# Redesigning a minibinder against the ribonucleoside-diphosphate reductase large subunit

Target, ribonucleoside-diphosphate reductase large subunit: MEEVHIDKITSRIKKLCYGLNMDFVDPVSITLKVISGIYSGVTTVELDNLAAETAATMTTDHPDYAVLAARLAISNLHKETKKQFSVM

Starting minibinder: SNDDDDDDDEDDEERMLKAIREAIVEIKDYIDEYPEYLKLFQFVLKAFLIGLEKMGGDSDEARELRSEIEFLLRRIKRKLQ

Predicted complex (target, then binder):
Amino acid sequence: MEEVHIDKITSRIKKLCYGLNMDFVDPVSITLKVISGIYSGVTTVELDNLAAETAATMTTDHPDYAVLAARLAISNLHKETKKQFSVM
Amino acid sequence: SNDDDDDDDEDDEERMLKAIREAIVEIKDYIDEYPEYLKLFQFVLKAFLIGLEKMGGDSDEARELRSEIEFLLRRIKRKLQ
Repeated sequence: MEEVHIDKITSRIKKLCYGLNMDFVDPVSITLKVISGIYSGVTTVELDNLAAETAATMTTDHPDYAVLAARLAISNLHKETKKQFSVM
Repeated sequence: SNDDDDDDDEDDEERMLKAIREAIVEIKDYIDEYPEYLKLFQFVLKAFLIGLEKMGGDSDEARELRSEIEFLLRRIKRKLQ
């Protein structure tokens, strides 16, 4: 049903950049790296996890990426659909 | 507020420590409740250690934070296997 869209991924990352230095944190760069590793049928939850992992690897480039990675990882836990594979 | 002493150009290290500390507090609350996220937490925590090594300095706070991350990583490893 839902398809992977670069705009959706980037927008979700941008929402989690509050308080970060946007001169160094680049949501588009994270999105492009995530997209290079995805396959047909990937879910939005899997994309958010890949985004968190991608941001985590960029921590050595700037510390704010570590904050972003943690926020990405945690944001999926607050979503109502990812409590337990209950649906699919 | 009237604390303008020796804290000149260490904002980068303190920003890293504060951000990672906040993230650790969030992650440790979920380690026991969300086992499907353990590998993600493990990956992220390992990246935090690398960032601390590169940019976190050698303060007592940095060493405390690294020790806490290593403790959490051991807990995650036991839960994964």

All structures and outcomes here were computed, and none was measured by experiment.

## Trial 1: R15Y/L40Y

The binder's Arg15, in helix 1, formed a salt bridge with target Asp64, while Leu40, in helix 2, rested against target Asn49, Glu53 and Ala73. The binding outlook for R15Y/L40Y was strongly negative. No reliable complex emerged, so crowding by the larger tyrosine at position 40 was only one possible explanation.

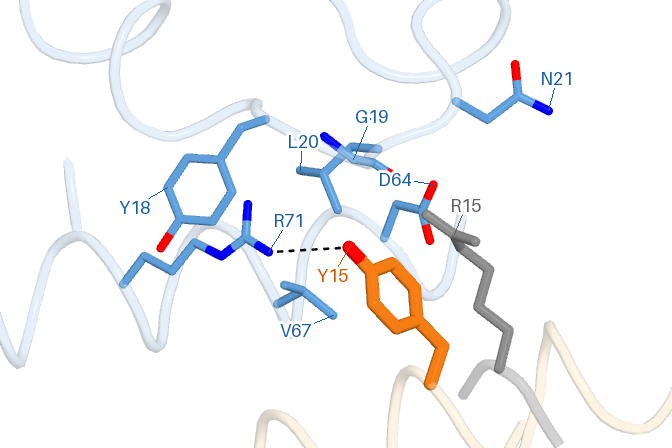
R15Y near target Asp64 and Val67, with the old side chain gray, the new one orange and target residues blue. Throughout, dashed lines are the polar contacts of just the one model drawn; the discussion ignores those that don't recur across predictions.

## Trial 2: Y34L/Y37I

The binder's loop residue Tyr34 lay against target Leu77, and Tyr37, in helix 2, met both Asn76 and Leu77. The variant came out at predicted affinity parity. In a shifted pose, Ile37 retained Leu77, which Leu34 only grazed. New hydrogen bonds from binder Glu26 and Tyr30 to target His78 and Thr81, respectively, may have compensated.

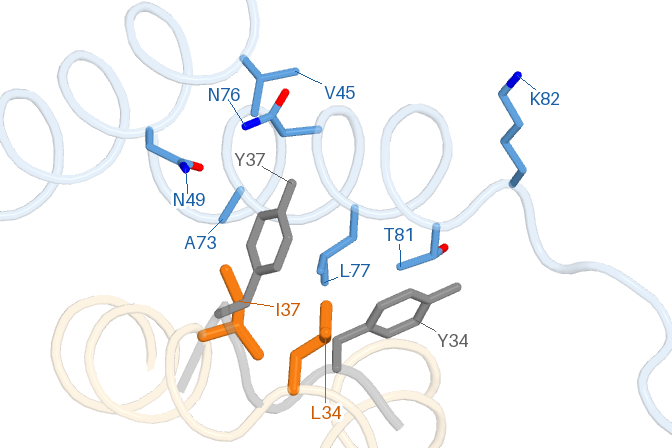
Y34L/Y37I with target Asn76, Leu77 and Thr81.

## Trial 3: M16A/E36F

Binder Met16, in helix 1, covered target Thr59 and Pro63, whereas Glu36, in helix 2, hardly reached Lys82. With these swaps, predicted affinity roughly matched the baseline. Neither new residue made much contact, but the pose shifted and binder Val44 and Ile50 reached target Ala70 and Thr59, perhaps offsetting the lost methionine.

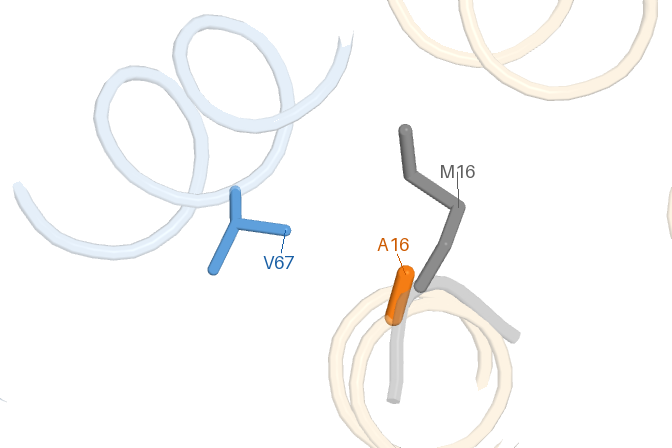
M16A beside target Val67, with the old binder laid onto the new pose.

## Trial 4: M16I/L40R

These swaps replaced the binder's Met16, over target Thr59 and Pro63, and Leu40, against Asn49, Glu53 and Ala73. The binding outlook was negative. Ile16 met Thr60 and Pro63, and Arg40 hydrogen-bonded to Asn49 and the Ala73 backbone. However, the pose shifted and binder Phe43 and Lys54 lost target Thr57 and Thr60. The new bonds may not have repaid the cost of partly burying a charge.

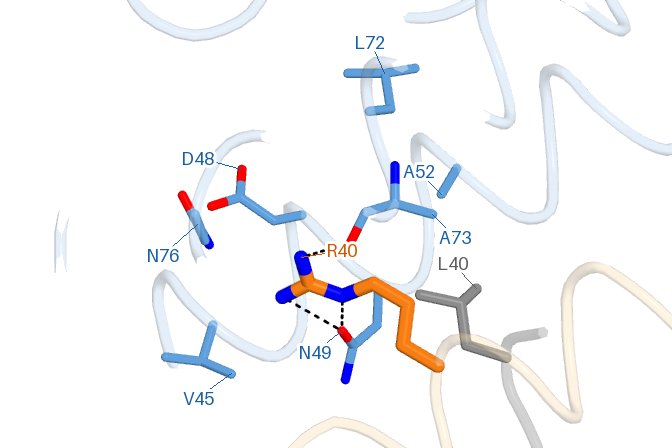
L40R with target Asp48, Asn49 and Ala73.

## Trial 5: E26H/A47Y

Binder Glu26, in helix 1, leaned on target Ile74, and Ala47, in helix 2, sat against Ala56. The variant showed a predicted affinity loss. His26 added target Ala70, Tyr47 added Thr57, and binder Glu22 formed a salt bridge with target Arg71. These gains left the decline unexplained.

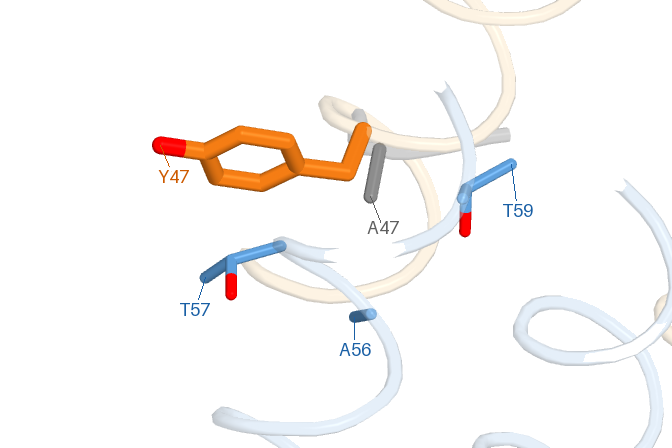
A47Y with target Ala56, Thr57 and Thr59.

## Trial 6: M16F/Y34H

The binder's Met16 contacted target Thr59 and Pro63, and its Tyr34 contacted Leu77. With these swaps, predicted affinity increased, and the variant became the baseline. Phe16 spanned Pro63 and Val67, a nonpolar patch suited to an aromatic ring, while His34 kept Leu77. Binder Tyr30 gained a hydrogen bond to target His78, and Val44 settled against target Ala69 and Ala70. Better seating of both helices may have helped, though neither swap could be credited alone.

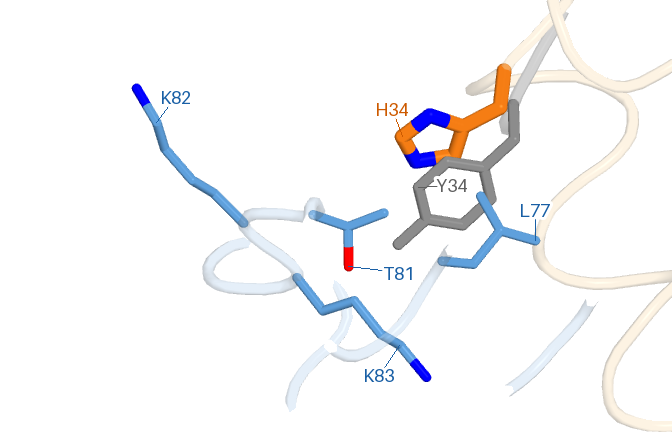
Y34H with target Leu77 and Thr81.

## Trial 7: Y30M/E33K

In binder helix 1, Tyr30 lay against target Leu77 and His78 and hydrogen-bonded to the latter, while Glu33 had no lasting contact. The binding outlook was sharply negative, with no dependable pose. Losing the tyrosine ring was a plausible cause, although the charge reversal could also have mattered.

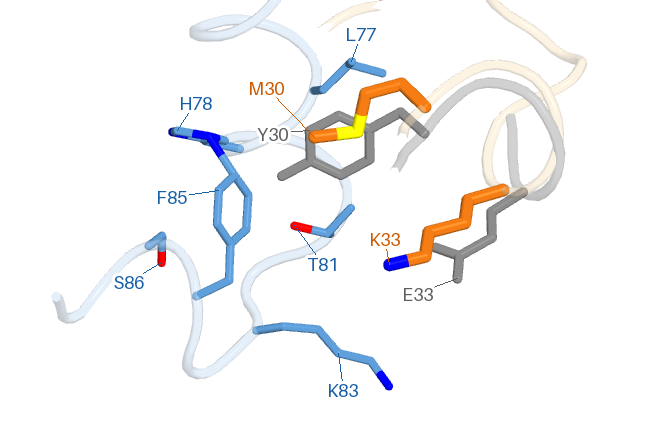
Y30M/E33K near target Leu77, His78 and Thr81.

## Trial 8: Y30N/G51M

Binder Tyr30 engaged target Leu77 and His78, while Gly51, in helix 2, skimmed Thr59 and Pro63. The variant suffered a large predicted affinity loss and could not be placed with confidence. Asparagine offered little nonpolar surface for Leu77, and methionine may have overfilled the space beside the glycine.

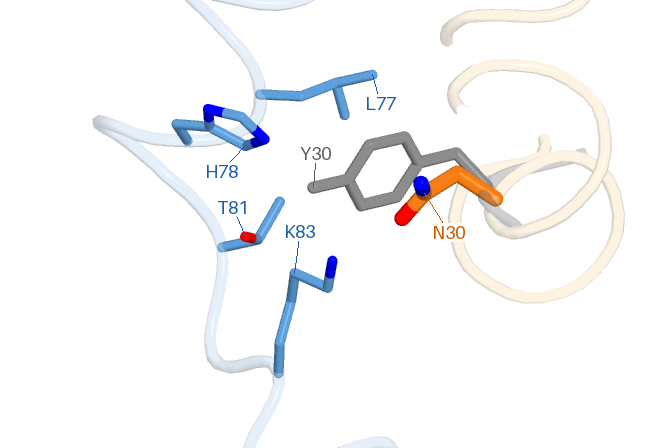
Y30N near target Leu77 and His78, with the variant laid onto the earlier design's pose.

## Trial 9: E33S/F48A

Binder Glu33 had no stable partner, but Phe48, in helix 2, covered target Ala66 and Ala70. Predicted affinity fell far below the baseline. The binder adopted a different pose, with Ser33 still unengaged and Ala48 just brushing Ala70. Removing the ring may have contributed, but the contacts did not establish the cause.

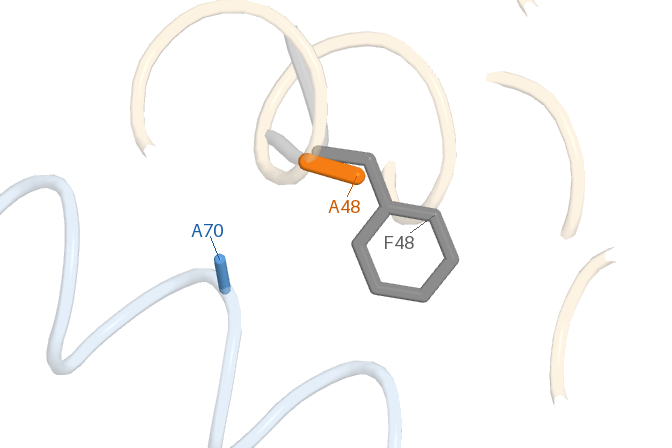
F48A beside target Ala70, with the old binder laid onto the new pose.

## Trial 10: L40H/K54H

In the baseline, binder Leu40 nestled among target Asn49, Ala52, Glu53 and Ala73. Lys54, further along helix 2, touched Thr60 and Pro63 and hydrogen-bonded to the Thr60 backbone. The binding outlook was strongly negative, and no credible pose was found. Every variant replacing Leu40 had fared worse, suggesting that its site preferred a compact aliphatic side chain, though each carried a second swap.

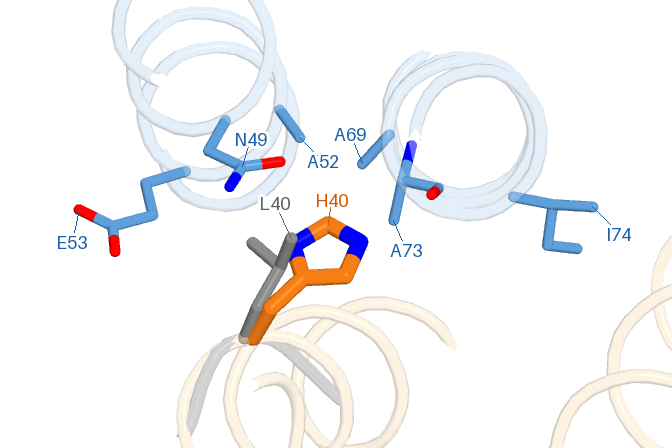
L40H near target Asn49, Ala52, Glu53 and Ala73, with the variant laid onto the earlier design's pose.

## Trial 11: A47Y/K54Y

Binder Ala47 sat against target Ala56, Thr59 and Ala66, while Lys54 held the Thr60 backbone. The result was predicted affinity parity. Tyr47 traded Ala66 for Thr57, and Tyr54 stayed against Thr60 without the hydrogen bond. That bond thus appeared dispensable, and A47Y, part of a decline in trial 5, was tolerated in this setting.

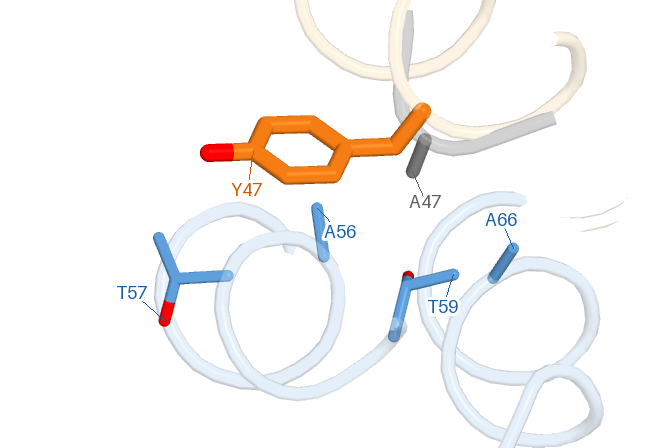
A47Y with target Ala56, Thr57, Thr59 and Ala66.

## Trial 12: R15K/Y30H

Binder Arg15 bonded to target Asp64 and the Gly19 backbone, and Tyr30 to His78. Predicted affinity stayed level with the baseline. Lys15 made no persistent contact, and His30 kept only Leu77. Since histidine was tolerated where methionine and asparagine variants had collapsed, a ring against Leu77 seemed more important than the hydrogen bond. The Arg15 salt bridge also looked optional.

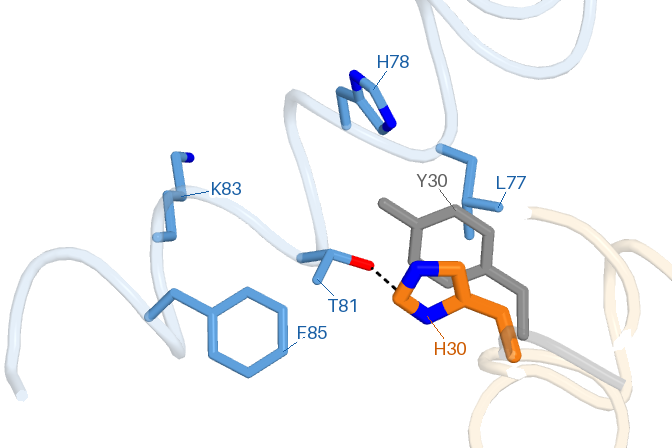
Y30H with target Leu77 and His78.

## Trial 13: Y37F/V44I

In binder helix 2, Tyr37 touched target Asn49, Asn76 and Leu77 and hydrogen-bonded to Glu80, while Val44 covered Ala69 and Ala70. The binding outlook was neutral. Phe37 retained Asn76 and Leu77, and Ile44 kept both alanines. Preserved nonpolar packing apparently sufficed without the hydroxyl.

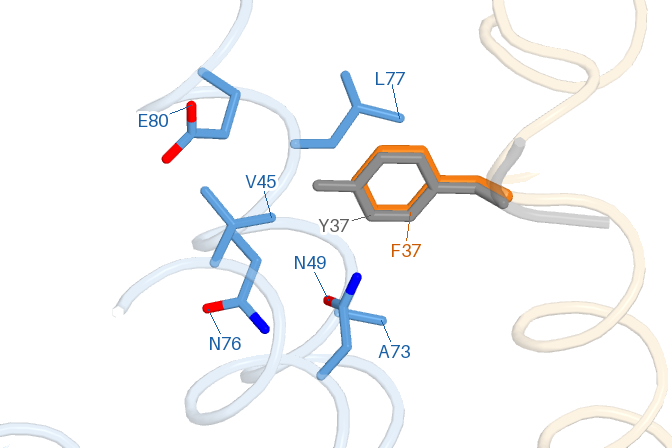
Y37F with target Asn76, Leu77 and Glu80.

## Trial 14: E33N/H34K

Binder Glu33 made no regular contact, and neighbouring His34 rested on target Leu77. The variant reached predicted affinity parity. Asn33 remained free, while Lys34 kept Leu77 and added a salt bridge to Glu80. Water competes for exposed charges, which may explain why the bridge brought no clear benefit.

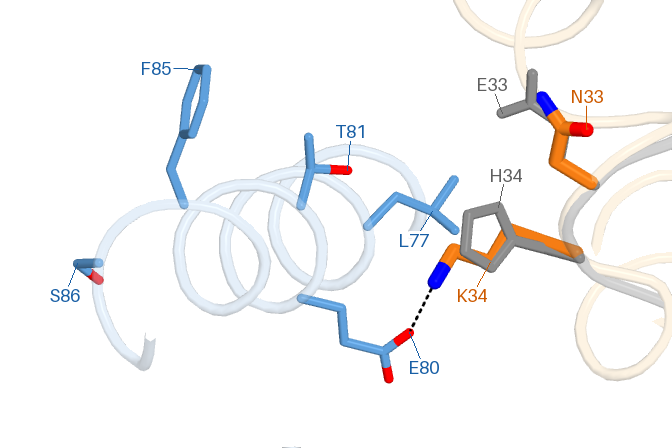
E33N/H34K with target Leu77 and Glu80.

## Trial 15: F48S/I50E

In binder helix 2, Phe48 covered target Ala66 and Ala70, and Ile50 met Thr59. Predicted affinity was comparable to the baseline. Ser48 scarcely reached Ala66, while Glu50 kept Thr59. Binder Ile20 gained target Val67, and Phe43 gained Ala56 and Thr57, possibly compensating. A small residue at position 48 therefore could not by itself explain trial 9.

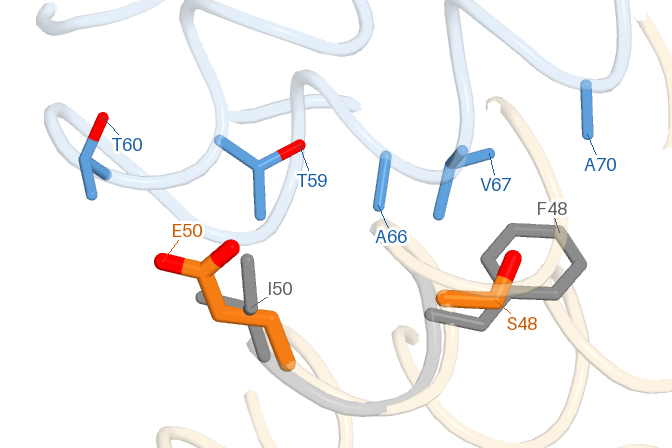
F48S/I50E with target Thr59, Ala66 and Ala70.

## Trial 16: I27V/F48I

Binder Ile27, in helix 1, lightly touched target Ile74, and Phe48 lay over Ala66 and Ala70. The binding outlook was neutral. The pose was different, with Ile48 against Ile74 and Val27 grazing Leu77. The tie thus said little about how isoleucine would fit the original site.

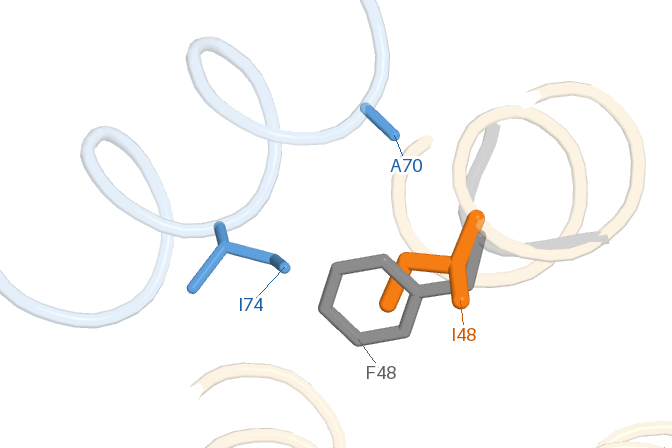
F48I with target Ala70 and Ile74, with the old binder laid onto the new pose.

## Trial 17: A23D/F48L

Binder Ala23, in helix 1, only skirted target Ala70 and Ile74, while Phe48 contacted Ala66 and Ala70. The variant gave a predicted affinity gain and became the baseline. Asp23 pressed against Ala70 and Ile74, Leu48 met Ala66 and Val67, and binder Phe41 gained target Ala73. Leucine may have let the helices fit more closely. Aspartate was a surprising match for nonpolar neighbours, and the swaps' contributions could not be separated.

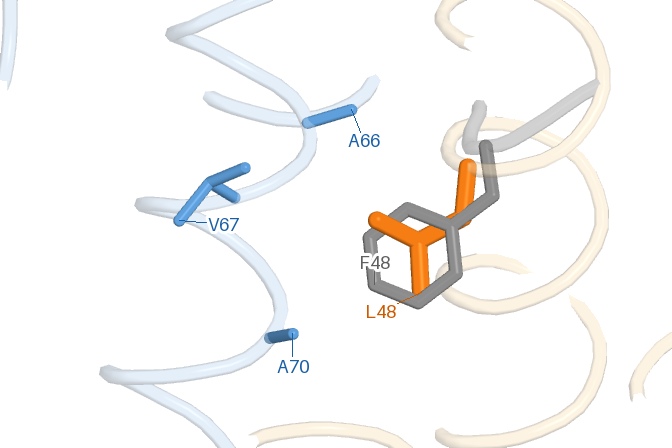
F48L with target Ala66, Val67 and Ala70.

## What the target wants from a binder

The best design carried M16F/A23D/Y34H/F48L, from trials 6 and 17. Its modelled interface was confident, and its predicted binding was far better than the starting design's.

Final minibinder: SNDDDDDDDEDDEERFLKAIREDIVEIKDYIDEHPEYLKLFQFVLKALLIGLEKMGGDSDEARELRSEIEFLLRRIKRKLQ

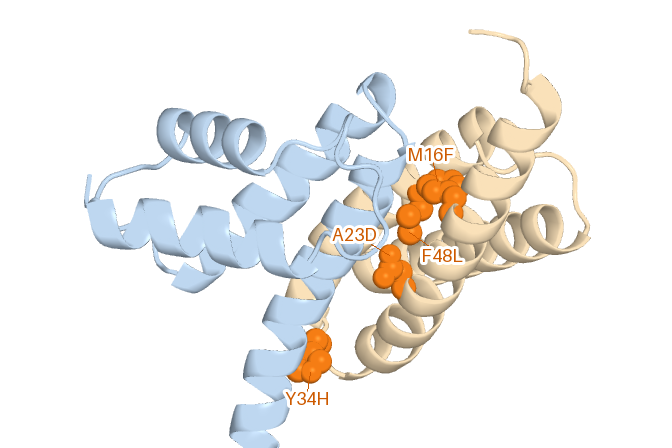
The final complex, with the target pale blue, the binder pale orange and side chains that differ from the start as orange spheres.

The predictions favored covering the target's largely nonpolar stretch from Pro63 to Leu77. On binder helix 1, that meant Phe16 over Pro63 and Val67, Asp23 and Glu26 against Ile74, and a ring, tyrosine or histidine, at position 30 beside Leu77. On helix 2, they favored Leu40 near Ala73, phenylalanines at 41 and 43, valine or isoleucine at 44 over Ala69 and Ala70, and Leu48 against Ala66 and Val67. Binder positions 34 and 37 accepted varied side chains that stayed near target Leu77.

Added salt bridges brought no predicted gain, and several polar bonds appeared expendable. With the caveat that every swap came paired with another, the predictions argued most consistently against removing the ring at binder position 30 or replacing Leu40 with an aromatic or charged residue.